The starting design was a 74-residue helical minibinder set against a DUF3168 domain-containing protein from an unclassified Bradyrhizobium.

Target sequence: MLTDPTSAIWDAVKARLLSDPDIASVFADRVYDKIQNTPTFPYISLGAVQVLPELGEGIDAAEVFLTLNSWTRFTGSDALRSGGKYLIAALHDEELQIEGGAVLSILLESSRTIPDPDGVTKHGVYTFQILTDANVL

Starting binder: MDYYKEKAKNPDISEELRKRLEWYIRIYNLIEQIEKYLKNKGIDFSDDTEEARYYYEILGRLKHAKEKALKKIQ

Backbone model:
């Protein structure tokens, strides 16, 4: 586990989101790694995590693809646009440092909105490509 | 690079500057590790392979991050 960056990365991402006032204006503190039975909308949840744990011999880094889900219920478009924009702005090309390792690069790889037939629930899917190392200088 | 490593050891700098120096040094060292790996494997920038594209994309991302980190310590 000392070289497993997944939990440290999620902790750093969650901390960054929870500390961001724009995120708070839409999602408050509703950033979850596990979906509760009936979470209060709007919220952000952790999705898929893929780890490429070894880049090569002598390279002290891993690549992680981290997916975040946003869930909003709003009849106007402004809240959805602001929430997604704020989520990207909070993470894309930002510095995320943690004890025992660091996020050296985090970039948005892809985003999409999945249509909801009820017309009021919006589901955003954001995948970030992350380079991290577990070594401490 | 030796300049920045020695500056990071100076007990008189602020903790904020120390953290920024250590961040820059970490990115710099990782780029060197990848470049050494590519040299040892004979993987060249001009190769048109998935492997070469993967590593050179990673280097581009790290060089971008290094440039940003350097600006914060100058």
């Amino acid at each position: 586990m000392l070289t497993d960056p997944t939990s440290a990365i999620w902790d750093a991402v969650k901390a960054r989101l929870l500390s961001d006032p724009d995120i708070a204006s839409v999602f408050a503190d509703r950033v979850y790694d596990k979906i509760q039975n009936t979470p209060t909308f709007p919220y952000i949840s952790l999705g898929a995590v893929q780890v490429l744990p070894e880049l090569g011999e002598g390279i002290d880094a891993a690549e992680v693809f981290l997916t975040l889900n946003s869930w909003t219920r709003f009849t106007g478009s402004d809240a959805l646009r602001s929430g997604g924009k704020y989520l990207i702005a909070a993470l894309h090309d930002e510095e995320l440092q943690i004890e025992g390792g660091a996020v050296l690069s985090i970039l948005l790889e892809s985003s999409r909105t999945i249509p909801d037939p009820d017309g009021v629930t919006k589901h955003g899917v954001y995948t970030f490509q992350i380079l991290t190392d577990a070594n401490v200088l | 690079m030796d300049y920045y490593k020695e500056k990071a050891k100076n007990p008189d700098i602020s903790e904020e500057l120390r953290k920024r120096l250590e961040w820059y040094i970490r990115i710099y060292n990782l780029i060197e590790q990848i470049e050494k790996y590519l040299k040892n494997k004979g993987i060249d920038f001009s190769d048109d392979t998935e492997e070469a594209r993967y590593y050179y994309e990673i280097l581009g991302r790290l060089k971008h991050a290094k440039e940003k980190a350097l600006k914060k310590i100058q």

The binder's second and third helices lay across target strands and loops. On helix 2, Trp23, Arg26 and Leu30 gathered around the target's Leu104, while Gln33, Ile34 and Tyr37 met the loop containing Ile59. Helix 3 covered the target's Leu55 and Leu131 and offered polar partners to its Glu63, Asp93 and Glu95. All structures and changes in binding described here were computed, and none was checked by experiment.

## Round 1: I34V + L62P

The binder's Ile34 rested on the target's Ile59, and its Leu62 on Leu131. Together, the swaps were predicted to impair binding severely, and the variant could not be placed on the target with confidence. Proline is the likelier culprit, since it lacks the backbone NH needed within a helix, although this round did not separate the two.

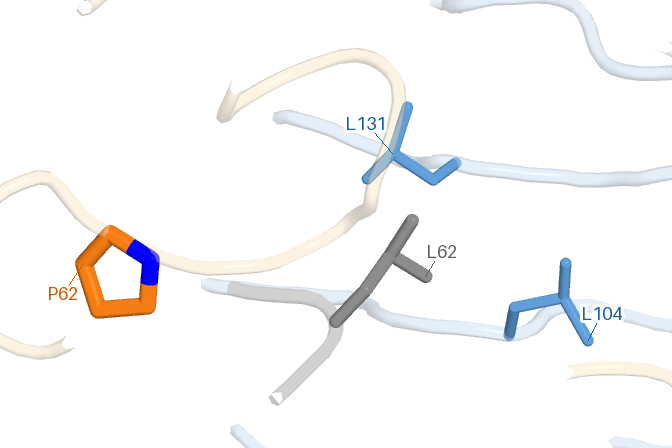
L62P, with the variant laid onto the earlier pose near target Leu104 and Leu131; the old side chain is gray, the new one orange and target residues blue. The close-ups each come from a single predicted structure, whose polar contacts are dashed; the text goes by what most predictions agree on, which may be fewer bonds.

## Round 2: R61K

Binder Arg61 formed a salt bridge with the target's Glu63 and lay against Leu107, Gln129 and Leu131. Lysine was predicted to impair binding greatly. The pose shifted, taking Lys61 to target Gly58 and Ile59 and pulling binder Trp23 and Arg26 off Leu104. Positive charge alone seemed insufficient: arginine's flat guanidinium group may be needed to pair with the acid while covering its neighbors. The starting design remained the best so far.

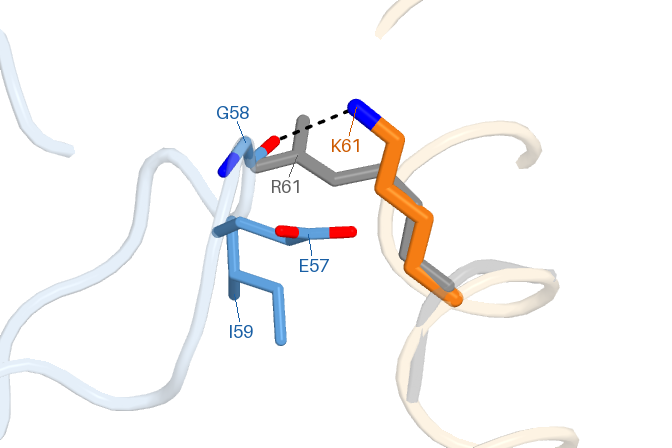
R61K, with the old binder laid onto the new pose, beside target Glu57, Gly58 and Ile59.

## Round 3: Y54R

Binder Tyr54 touched the target's Leu55 and hydrogen-bonded to Glu63. Arginine was predicted to improve binding, and this variant became the best design so far. Arg54 kept the Leu55 contact, formed a salt bridge with Glu63 and hydrogen-bonded to the backbone of Pro53. Nearby, binder Tyr55 moved its backbone hydrogen bond from target Leu55 to Gly56. A long cation probably suited a site offering both an acid and exposed backbone.

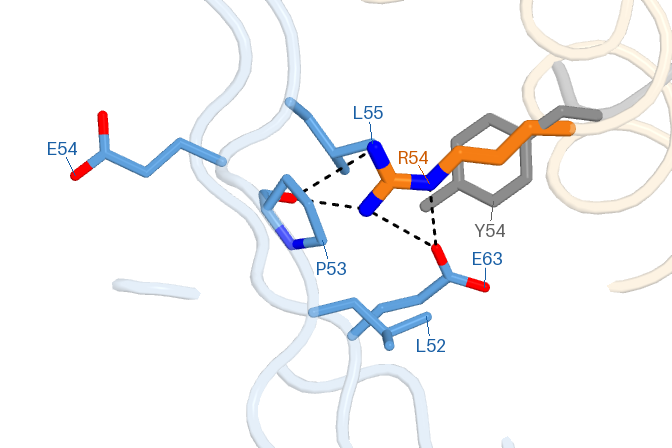
Y54R among target Pro53, Leu55 and Glu63.

## Round 4: I34V

Binder Ile34, which leaned on the target's Ile59, was now shortened on its own. Predicted binding was essentially unchanged, so Ile34 stayed. Valine still reached Ile59, which suggests that the extra carbon mattered little and strengthens the case against proline in round 1.

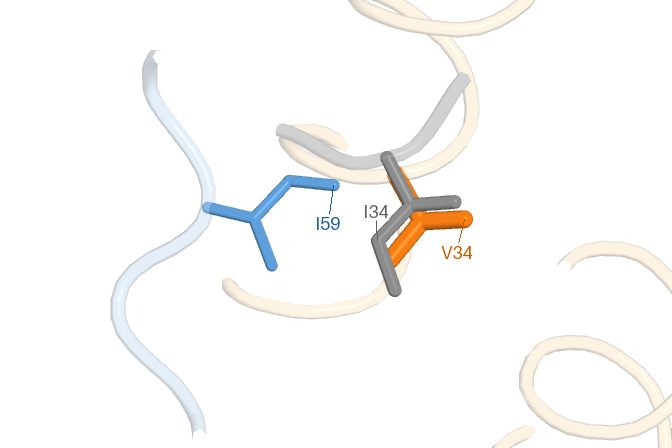
I34V next to target Ile59.

## Round 5: K72E

Binder Lys72 formed a salt bridge with the target's Glu95. Reversing its charge was predicted to leave binding about the same, and the swap was not kept. Glu72 made no lasting target contact. Near the end of the helix, water probably screened the original pair, leaving little to lose.

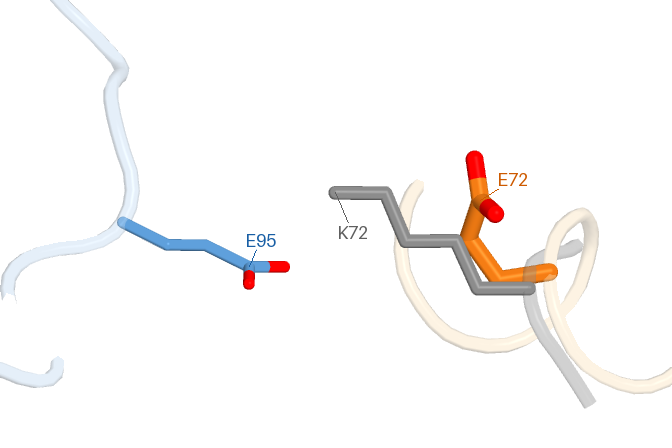
K72E near target Glu95.

## Round 6: K68Q

Binder Lys68 met the target's Asp93 through packing, a salt bridge and a backbone hydrogen bond. Glutamine made no real difference to predicted binding and was set aside. It had no stable hold on the target, so even this well-connected lysine appeared dispensable.

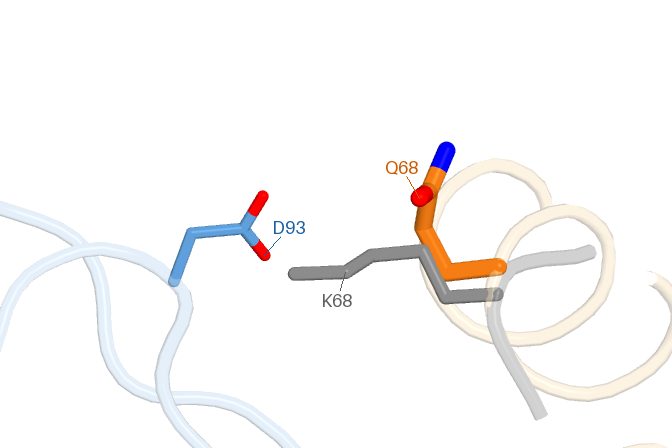
K68Q near target Asp93.

## Round 7: R20L + K68R

Binder Arg20 only grazed the target's Glu95, while Lys68 engaged Asp93. The pair was predicted to be neutral for binding, and neither swap was adopted. Leu20 found no steady partner, and Arg68 reproduced the lysine's interactions, consistent with a tolerant edge of the interface.

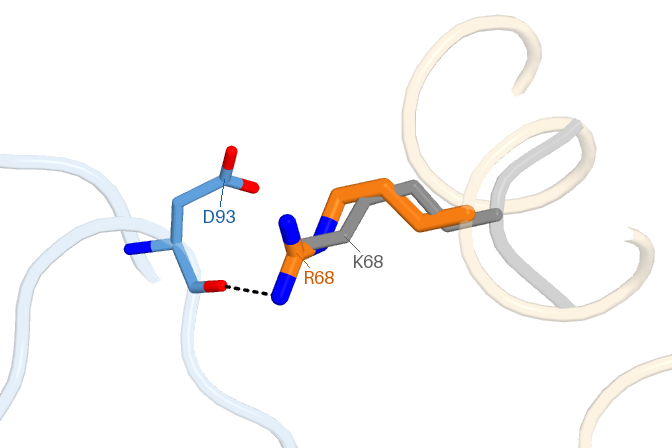
K68R beside target Asp93.

## Round 8: L30Q

Binder Leu30 sat against the target's Ala61. With glutamine, predicted binding held about level, and leucine was retained. Gln30 touched target Leu104 instead, while binder Trp23 lost its contact with that residue. The position apparently did not require a purely hydrophobic side chain.

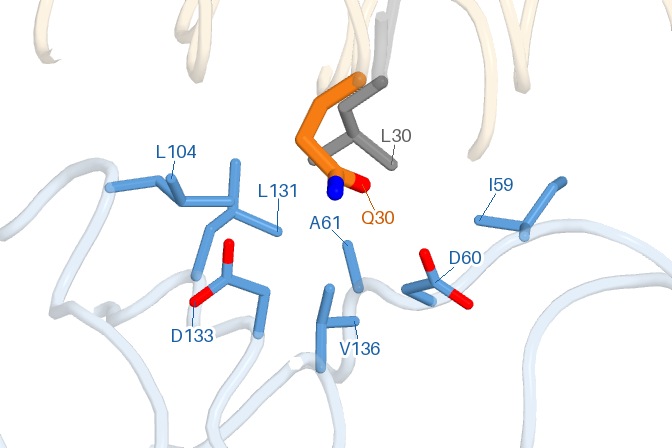
L30Q among target Ala61, Leu104, Leu131 and Asp133.

## Round 9: Y37N

Binder Tyr37 covered the target's Gly56 and Ile59. Asparagine was predicted to impair binding and was dropped. It still touched Ile59 and gained a hydrogen bond to the backbone of Glu57, but lost Gly56. A broad ring lying over this glycine-rich loop was probably worth more than an exposed hydrogen bond.

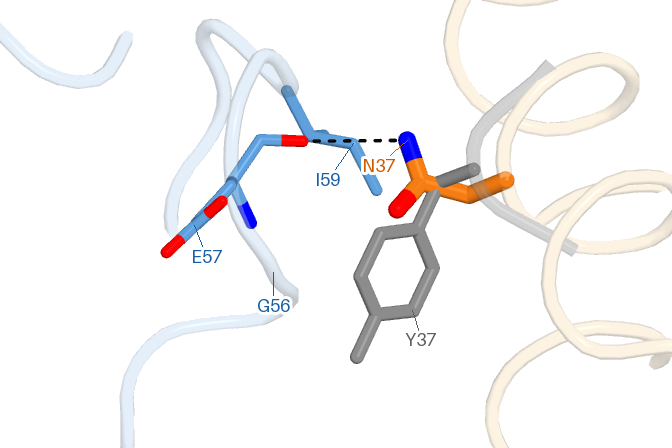
Y37N at the target loop of Gly56, Glu57 and Ile59.

## Round 10: R26K + K72N

Binder Arg26 lay against the target's Gly101 and Leu104 and paired with Asp133, while Lys72 paired with Glu95. The combination was predicted to impair binding, so both original residues stayed. Lys26 preserved the salt bridge and the Leu104 contact but no longer reached Gly101, and Asn72 merely brushed Glu95. Because position 72 had tolerated charge reversal, losing arginine's broader coverage is the more plausible cause, though R26K was never tested alone.

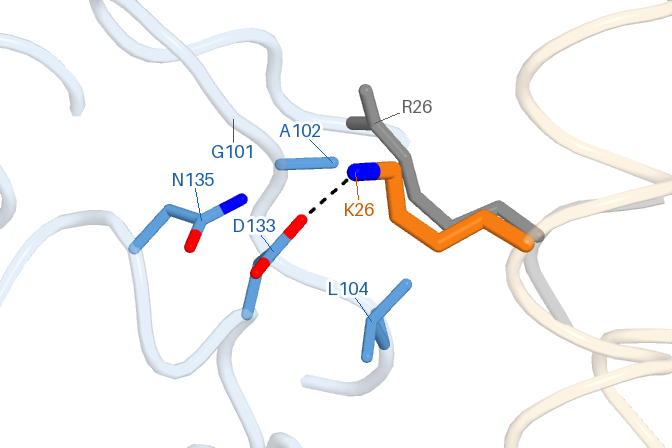
R26K near target Gly101, Leu104 and Asp133.

## Round 11: R54H + A65M

Binder Arg54 linked the target's Pro53, Leu55 and Glu63, whereas Ala65 scarcely reached Leu104. These swaps were predicted to impair binding and were not carried forward. His54 kept only a hydrogen bond to Glu63, and Met65 skimmed Asp93, Leu104 and Ser105. Shorter and mostly uncharged, histidine probably could not replace arginine, but methionine may have shared the blame.

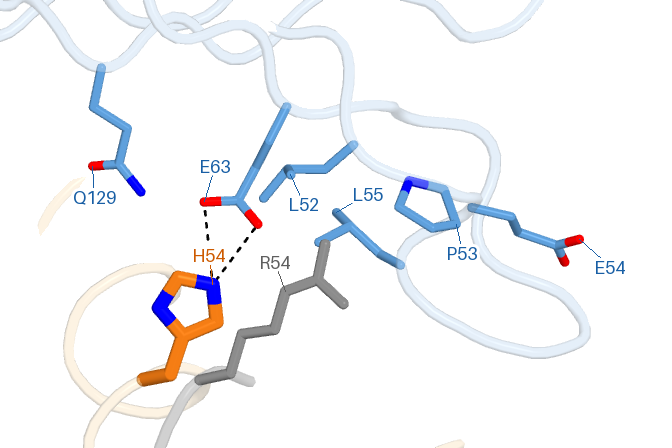
R54H near target Pro53, Leu55 and Glu63.

## Round 12: Y55F + R61N

Binder Tyr55 touched the target's Leu55 and Ile59 and hydrogen-bonded to the Gly56 backbone. Arg61 paired with Glu63, hydrogen-bonded to Ser105 and the Gln129 backbone, and rested on Leu107. Changing both was predicted to impair binding, leaving the best design so far in place. Phe55 retained only Leu55, and Asn61 only Leu107. Both had lost their polar anchors, so either could have contributed, although round 2 had already shown position 61 to be sensitive.

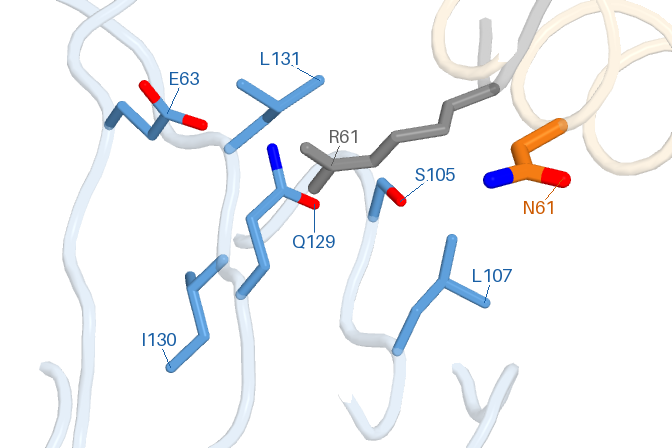
R61N near target Glu63, Ser105, Leu107 and Gln129.

## Round 13: L30F + R54E

Binder Leu30 contacted the target's Ala61, and Arg54 held Pro53, Leu55 and Glu63. This pairing was predicted to impair binding sharply and was discarded. Phe30 spread across Asp60, Ala61, Leu104 and Asp133, while Glu54 made no sustained contact. Repulsion between Glu54 and the target's Glu63 is a natural explanation, though the two swaps were not separated.

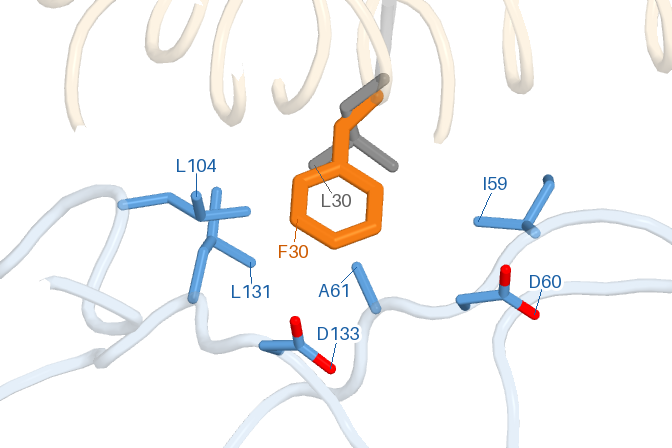
L30F among target Asp60, Ala61, Leu104 and Asp133.

## Round 14: L30W

Binder Leu30, still against the target's Ala61, was replaced with tryptophan. Predicted binding hardly moved, and leucine stayed. Trp30 added contacts with Leu104 and Asp133, yet the larger footprint brought no clear benefit. Room for so big a ring also points toward R54E as the trouble in round 13.

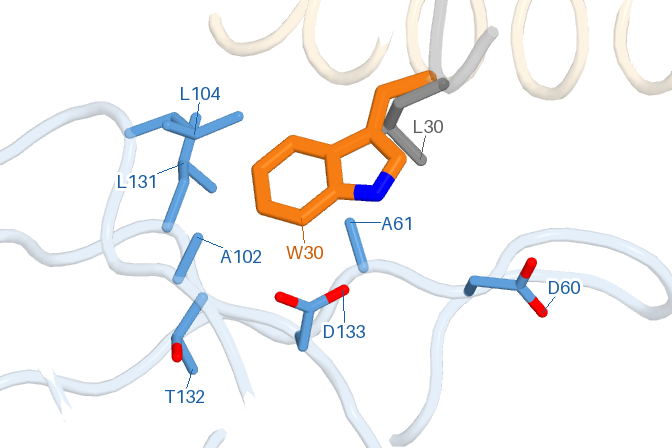
L30W among target Ala61, Leu104 and Asp133.

## Round 15: L62F

Binder Leu62 nestled against the target's Leu104 and Leu131. Phenylalanine was predicted to impair binding and was rejected. It kept both contacts and added Ala61, but binder Arg54 and Tyr55 lost their hydrogen bonds to the Pro53 and Gly56 backbones. The bulkier ring may have nudged helix 3 out of its preferred seat.

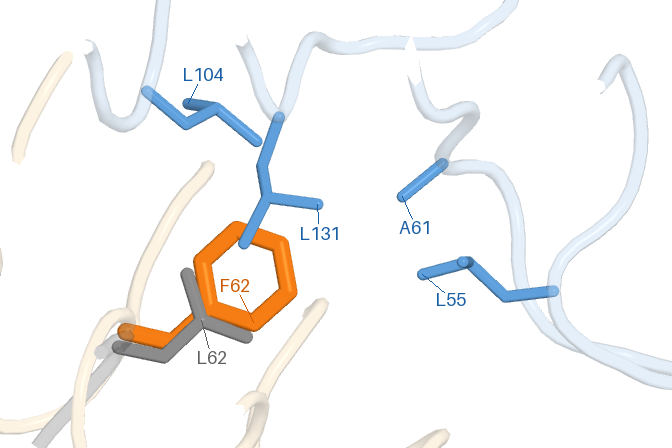
L62F among target Ala61, Leu104 and Leu131.

## Round 16: R20K + W23Y

Binder Arg20 made glancing contact with the target's Glu95, and Trp23 lay on Glu95, Gln97, Ala102 and Leu104. The two swaps were predicted to improve binding, and both were kept. Lys20 remained marginal. Tyr23 gave up Gln97 but packed against Val103 and hydrogen-bonded to its backbone, while binder Ile27 came into contact with Leu104. A smaller ring with a well-placed hydroxyl is the likely explanation, although neither swap was tried alone.

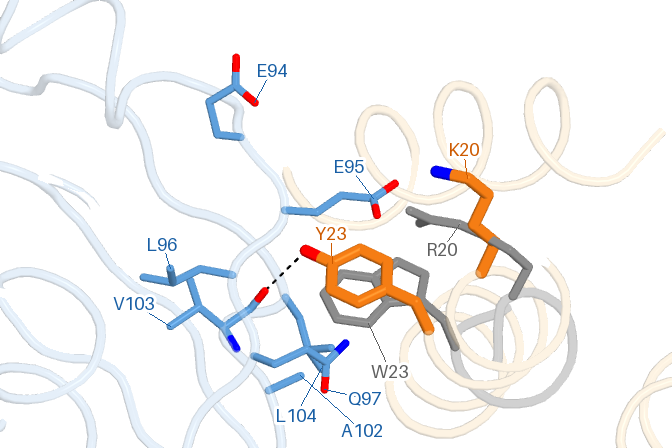
R20K + W23Y near target Glu95, Gln97, Ala102, Val103 and Leu104.

## The resulting design

The best design overall carried R20K + W23Y + Y54R. It had a confidently modelled interface and was predicted to bind far better than the starting design.

Final binder: MDYYKEKAKNPDISEELRKKLEYYIRIYNLIEQIEKYLKNKGIDFSDDTEEARRYYEILGRLKHAKEKALKKIQ

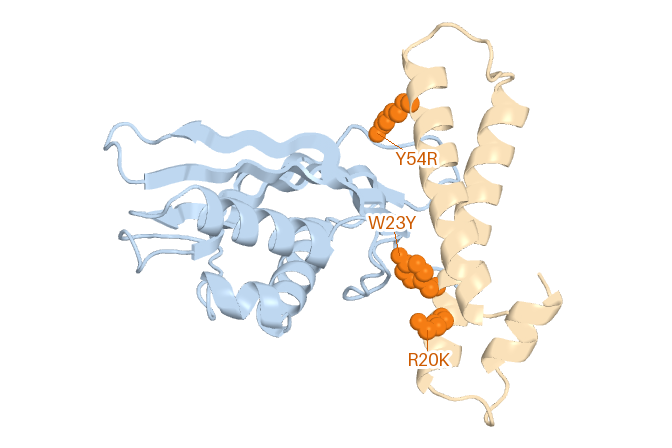
The whole final complex, with the target pale blue, the binder pale orange and the side chains that differ from the start as orange spheres.

The predictions favored arginines at binder positions 54 and 61, both pairing with the target's Glu63 while reaching neighboring residues. They favored leucine at 62 against target Leu131, and a broad ring, here tyrosine, at 37 over the Gly56 to Ile59 loop. With less certainty, because the swaps came in pairs, they supported Tyr23 and Tyr55 for packing combined with backbone hydrogen bonds, and Arg26 opposite target Asp133. Binder Gln33 hydrogen-bonded to target Asp60 but was never varied.

Binder positions 30, 68 and 72 tolerated quite different side chains, and 34 accepted valine, none with a predicted gain. The predictions argued against lysine at 61, phenylalanine at 62 and asparagine at 37, and probably against proline within helix 3 or an acid at 54, facing the target's Glu63.